# Substitutions in a minibinder against ribosomal protein bS18

The target is the bacterial small ribosomal subunit protein bS18.

Target sequence: MRRKMMRRPRRIIRIKDCPYCKNLIEPDYKEVDNLKHYISERGKILPKSLSGICQKHQLRLTKSIKQARYLALLPFLVRPS

Starting binder: GLSEEEAFLLAYEFKGAARAYRARGGRFSPELMARMERSFERLLERYPELMREELSDEEYARRLAETQDPESIELYREVIRAAQ

Folding the sequences together gives this model.
Amino acid sequence: MRRKMMRRPRRIIRIKDCPYCKNLIEPDYKEVDNLKHYISERGKILPKSLSGICQKHQLRLTKSIKQARYLALLPFLVRPS
Amino acid sequence: GLSEEEAFLLAYEFKGAARAYRARGGRFSPELMARMERSFERLLERYPELMREELSDEEYARRLAETQDPESIELYREVIRAAQ
């Protein structure tokens, strides 16, 4: 008798479900509410392993967040003491 | 021209004034926003390492001051004035 439950795959589907890819949108520095989903309470940009954003969109998101910080739309990182 | 320390204080004031203005519902003109976008693109072209670094408010203001770009300095003053 075969052990059928042992064939349950452990699928690692993290970056494939990137919200920007899935919804066919791009990071935009003017869309502050969207960008806020991807920064921590201290203002740090969340890593893609935590947010699920693919590498391509992570780069674009990072640029958009830094642009928004420059334009004073978003806070900068609060430096730990 | 501004001294390095004067430029740093201006950049720091720019950031604070703009943030406070936006917090009370203020909006910058499309023309001023476009100038800020171009200023950011020039900064990023000159300092591409900014894509890899997480900087505090002070560190970022210091980098802005180091550019000593007359167009950006005047832009900061215009943003501060618009935010009053």

Every structure and outcome here is a model's prediction, and none is a laboratory measurement.

## Tyrosine 76 to glutamine

The binder's Tyr76, in helix 5, hydrogen bonds to the target's Tyr70. The mutant is predicted to bind better and becomes the running best. Gln76 has no steady contact, but the binder's Glu54 now packs against target Lys44, and its Leu55 forms a backbone hydrogen bond with target Leu77. Removing the ring may let the binder settle differently.

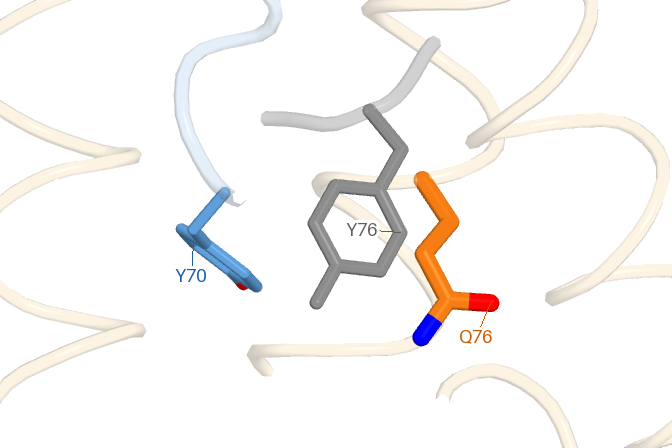
Tyrosine 76 to glutamine near target Tyr70, with the old side chain gray, the new one orange and target residues blue. Here and below, any dashes link polar atoms that lie close in one sampled model; the discussion ignores those that don't recur across predictions.

## Leucine 44 to serine

In binder helix 2, Leu44 rests against the target's Lys63. This substitution is predicted to be harmful. Serine loses that contact, and binder residues 50 and 53 lose their backbone hydrogen bonds to target Lys66. Leucine's greasy bulk probably helps position this region.

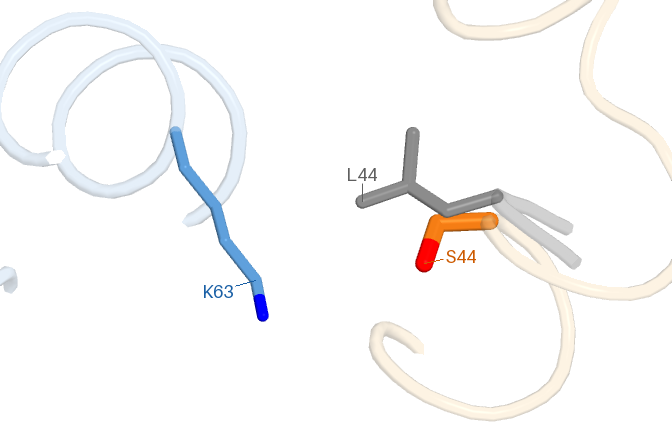
Leucine 44 to serine, with target Lys63.

## Arginine 19 to asparagine

Arg19, in binder helix 1, only grazes the target's Ala72 and Phe76. The mutant is predicted to bind worse. Asn19 just brushes Ala72, and the binder's Arg22 stops packing there. Arginine's length may support its neighbors.

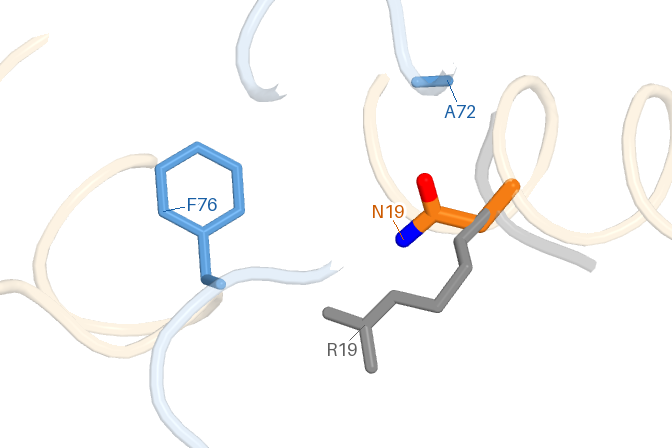
Arginine 19 to asparagine, with target Ala72 and Phe76.

## Serine 39 to valine and glutamate 54 to aspartate

The binder's Ser39, in helix 2, packs against and hydrogen bonds to target Tyr70. Its loop residue Glu54 lies against target Lys44 and Ile45, forms a salt bridge with Arg69, and makes hydrogen bonds involving backbone with Ile45 and Arg79. Together, the substitutions are predicted to be very harmful. The model cannot place the binder reliably, and this mutant alone cannot show which change is responsible.

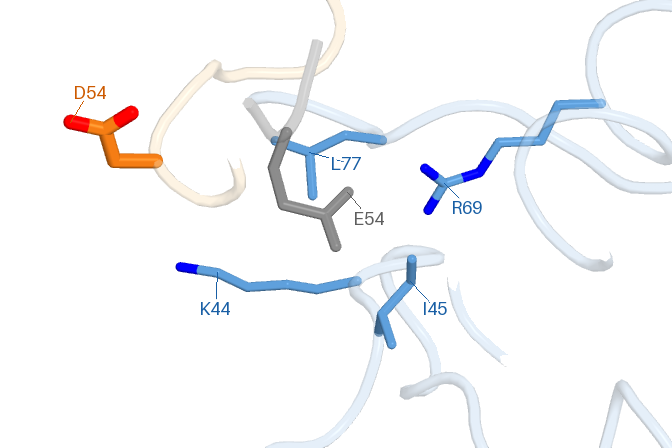
Glutamate 54 to aspartate, laid onto the earlier pose, with target Lys44, Ile45, Arg69 and Leu77.

## Glutamate 54 to alanine

The binder's Glu54, salt-bridged to target Arg69, now changes alone. Binding is predicted to be worse. Ala54 merely skims target Lys66, and binder links to Phe76, Leu77 and Arg79 disappear, suggesting that glutamate anchors the whole loop.

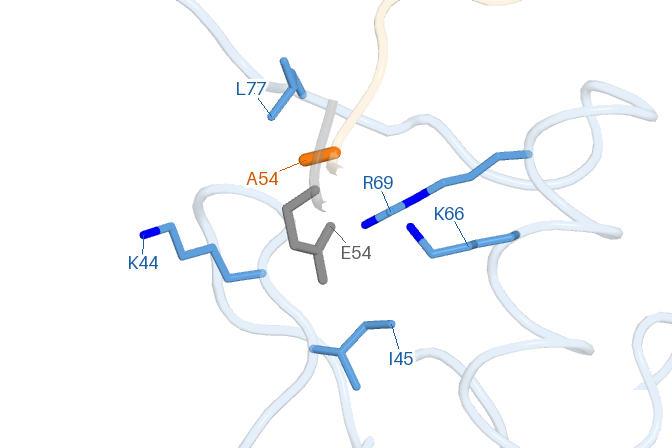
Glutamate 54 to alanine, with target Lys44, Ile45, Lys66, Arg69 and Leu77.

## Glutamate 54 to arginine

This substitution reverses the binder charge facing target Lys44 and Arg69. It is predicted to be harmful. Arg54 packs against Lys44, bringing like charges together, and the Arg69 salt bridge is gone. This basic patch appears to want an acid.

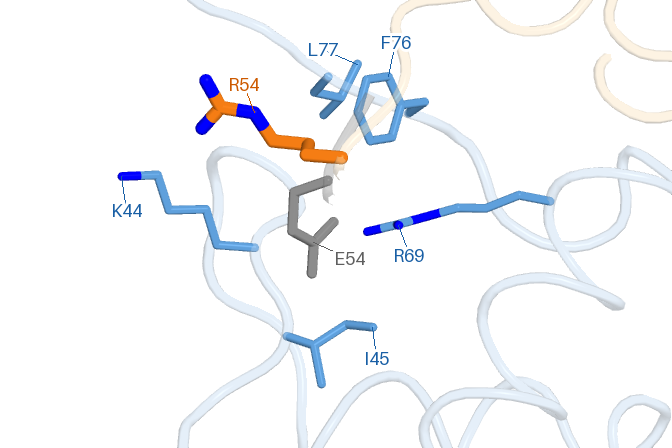
Glutamate 54 to arginine, with target Lys44, Ile45, Arg69, Phe76 and Leu77.

## Serine 39 to valine

Here only the binder's Ser39, hydrogen bonded to target Tyr70, is replaced. The mutant is predicted to bind far worse, with no trustworthy placement. Valine lacks the hydroxyl, and its branch may crowd Tyr70. This change could explain the earlier double mutant by itself, leaving the effect of Asp54 unknown.

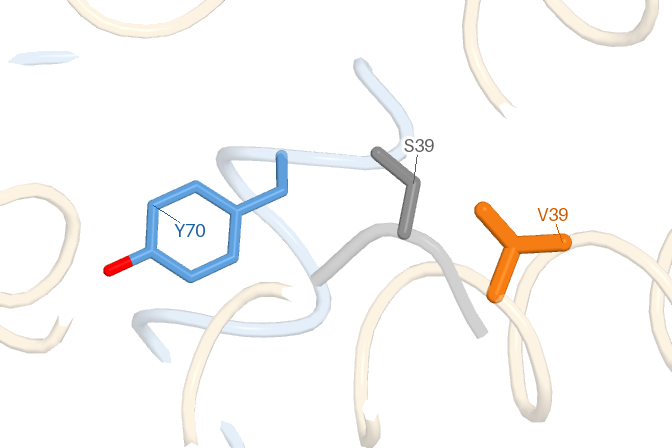
Serine 39 to valine, with target Tyr70.

## Methionine 36 to leucine

Met36, in binder helix 2, lies against the target's Leu71. The substitution is predicted to be harmless, but without a gain it is not kept. Leucine preserves the contact, so either hydrophobic side chain seems adequate.

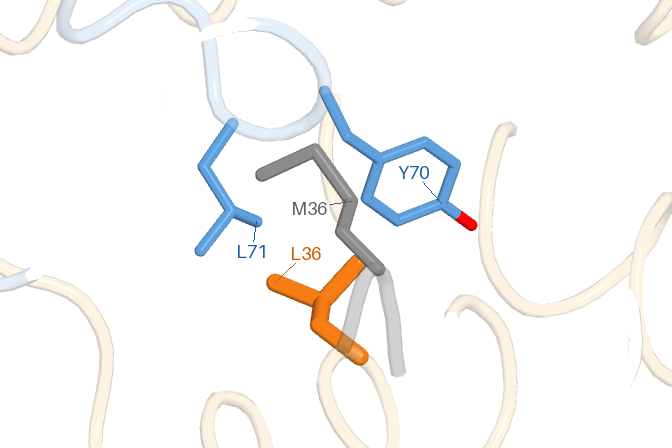
Methionine 36 to leucine, with target Tyr70 and Leu71.

## Lysine 15 to tyrosine and aspartate 57 to isoleucine

The binder's Lys15, in helix 1, and Asp57, in helix 4, both touch target Phe76. The double mutant is predicted to bind far better and becomes the running best. Both new residues pack against Phe76, while Tyr15 also contacts target Ala72 and hydrogen bonds to the Leu74 backbone. The binder's Arg19 now bonds to the backbone of Ala72 and Leu73. This nonpolar target loop probably prefers uncharged packing partners, though the credit cannot yet be divided.

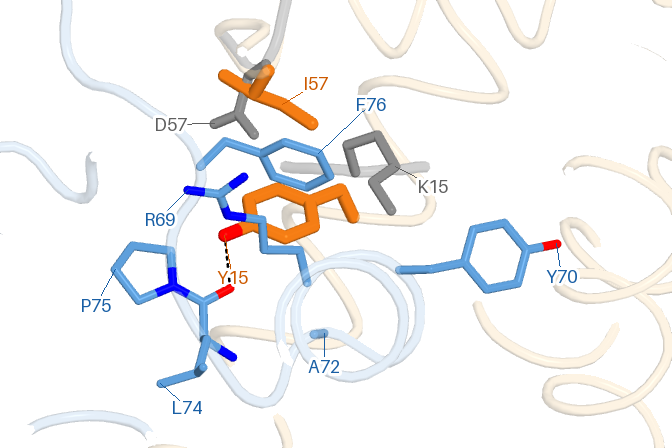
Lysine 15 to tyrosine and aspartate 57 to isoleucine, with target Arg69, Tyr70, Ala72, Leu74, Pro75 and Phe76.

## Isoleucine 57 to aspartate

The binder's Ile57, against target Phe76, reverts while Tyr15 stays. The reversion is predicted to be harmful. Asp57 still touches Phe76, but Tyr15 and Arg19 lose their hydrogen bonds to the target backbone. Isoleucine therefore contributes, perhaps by holding the target loop where those bonds can form.

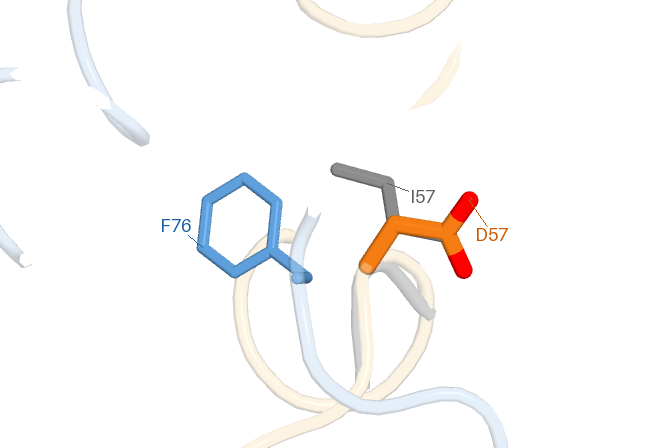
Isoleucine 57 to aspartate, with target Phe76.

## Leucine 50 to arginine and glutamate 54 to isoleucine

Leu50, in binder helix 3, hydrogen bonds through its backbone to target Lys66, and Glu54 pairs with target Arg69. This mutant is predicted to bind far worse, and its position on the target is uncertain. Adding positive charge and removing an acid may both disfavor this basic surface, but their effects are not separated.

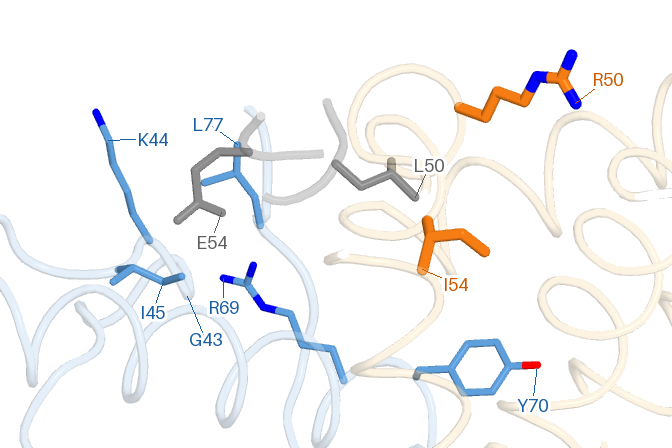
Leucine 50 to arginine and glutamate 54 to isoleucine, laid onto the earlier pose, with target Gly43, Lys44, Ile45, Arg69, Tyr70 and Leu77.

## Leucine 50 to glutamine

Only the binder's Leu50 changes, at the position whose backbone bonds to target Lys66. The substitution is predicted to be very harmful. That bond survives, and although binder Met51 leaves target Thr62, the contacts hardly explain so large an effect. Leucine may support the binder's own fold.

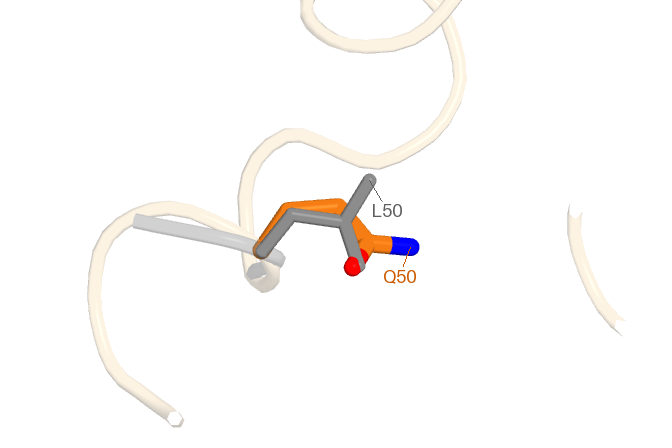
Leucine 50 to glutamine, with no target residue close enough to draw.

## Tyrosine 60 to phenylalanine

In binder helix 4, Tyr60 packs against the target's Tyr70 and Phe76. Removing its hydroxyl is predicted to be helpful, giving a new running best. Phe60 keeps both contacts, and binder Phe14 now reaches Tyr70. A wholly nonpolar ring probably suits this aromatic setting.

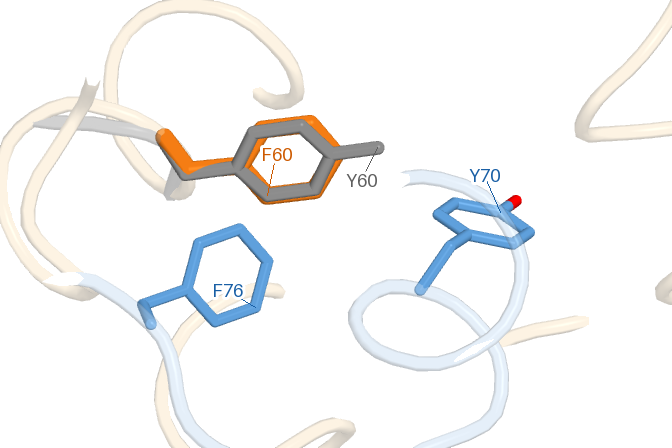
Tyrosine 60 to phenylalanine, with target Tyr70 and Phe76.

## Leucine 43 to glutamine and serine 56 to aspartate

The binder's Leu43, in helix 2, leans on target Tyr70, while its loop residue Ser56 lightly touches target Phe76, Leu77 and Arg79. The pair is predicted to bind worse. Asp56 gains a salt bridge to Arg79 and Gln43 still meets Tyr70, but binder Phe14 loses that ring. Polarity beside Tyr70 may outweigh the new bridge, although neither change is isolated.

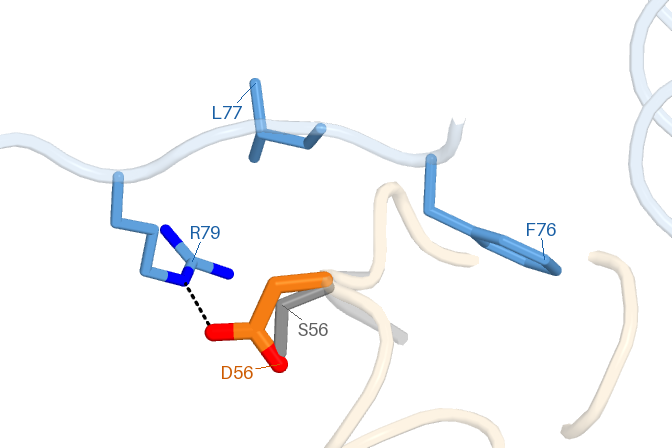
Serine 56 to aspartate, with target Phe76, Leu77 and Arg79.

## Phenylalanine 14 to alanine

Phe14, in binder helix 1, contacts target Tyr70. Predicted binding is about the same, and the running best stands. Ala14 makes no lasting contact, so this ring seems dispensable and is unlikely to explain the effects of the previous two mutants.

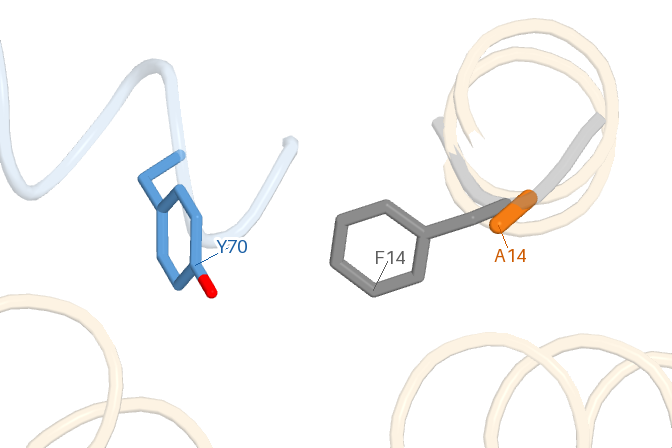
Phenylalanine 14 to alanine, with target Tyr70.

## Methionine 51 to isoleucine

Met51, in binder helix 3, packs against the target's Thr62 and Lys63. The substitution is predicted to be harmless and is not carried forward. Ile51 instead packs against target Lys66 and takes over the backbone hydrogen bond from binder Leu50. The new contacts apparently compensate for the old.

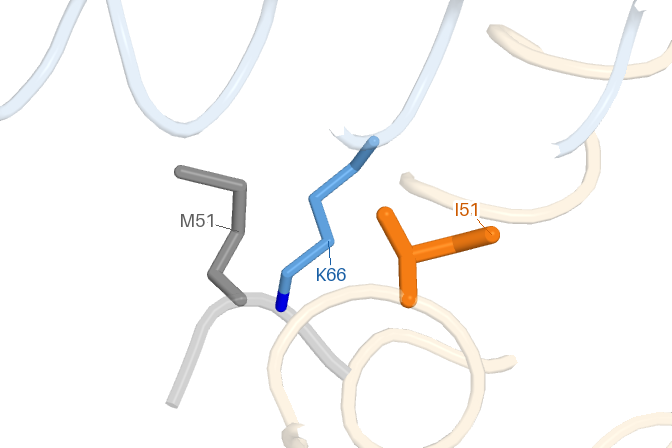
Methionine 51 to isoleucine, with the old binder laid onto the new pose beside target Lys66.

## Glutamate 59 to aspartate

The binder's Glu59, in helix 4, packs against target Arg79 and forms a salt bridge with it. The mutant is predicted to bind worse. Asp59 keeps the bridge but loses the packing, and binder Glu54 loses its backbone hydrogen bond to Arg79. Length appears to matter as well as charge.

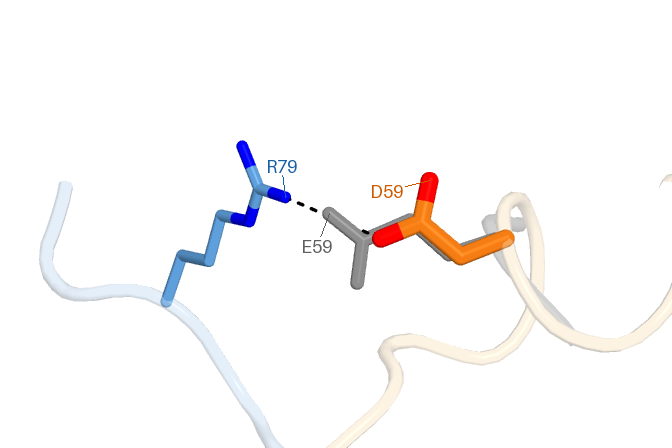
Glutamate 59 to aspartate, with target Arg79.

## Methionine 51 to lysine

The binder's Met51, against target Thr62 and Lys63, now takes a positive charge. This is predicted to be very harmful. Lys51 makes only a backbone hydrogen bond to target Lys66, and binder Tyr15 and Arg19 lose their bonds to the target loop. Since isoleucine is tolerated, charge near the target's lysines is the likely problem.

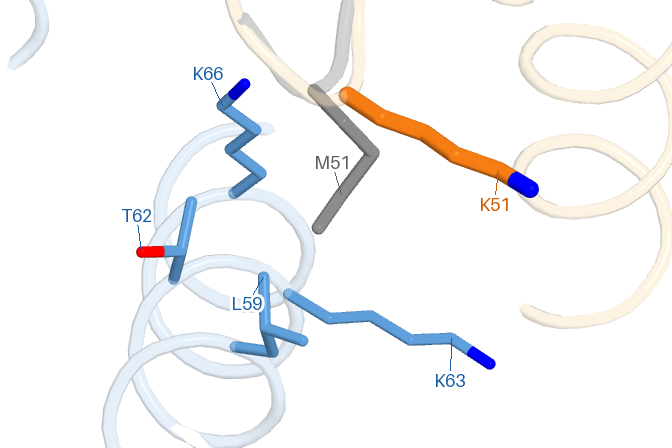
Methionine 51 to lysine, with target Leu59, Thr62, Lys63 and Lys66.

## The final design

The best design overall carries Tyr15, Ile57, Phe60 and Gln76. It is predicted to bind far better than the starting binder, with a confidently modelled interface.

Final binder: GLSEEEAFLLAYEFYGAARAYRARGGRFSPELMARMERSFERLLERYPELMREELSIEEFARRLAETQDPESIELQREVIRAAQ

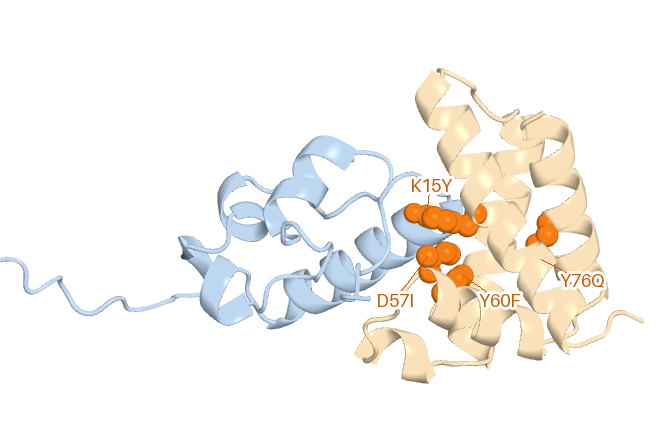
The final complex, with the target pale blue, the binder pale orange and the side chains that differ from the start as orange spheres.

## What this target wants

The predictions favor nonpolar packing around the target's Tyr70 and Phe76. On the binder, that means Phe60, Ile57 and, in combination with it, Tyr15. Position 39 favors serine, which hydrogen bonds to Tyr70, and position 19 favors a long arginine that reaches the target loop's backbone. Position 76 does better with glutamine than tyrosine.

The target's basic residues favor glutamates at binder positions 54 and 59, facing Arg69 and Arg79. Binder positions 44, 50 and 51 favor hydrophobic side chains, with some freedom of shape at 51, as at 36. The changes predicted to weaken binding, and so best avoided, include valine at 39, polar residues at 44 or 50, positive charge at 51 or 54, and aspartate at 57 or 59.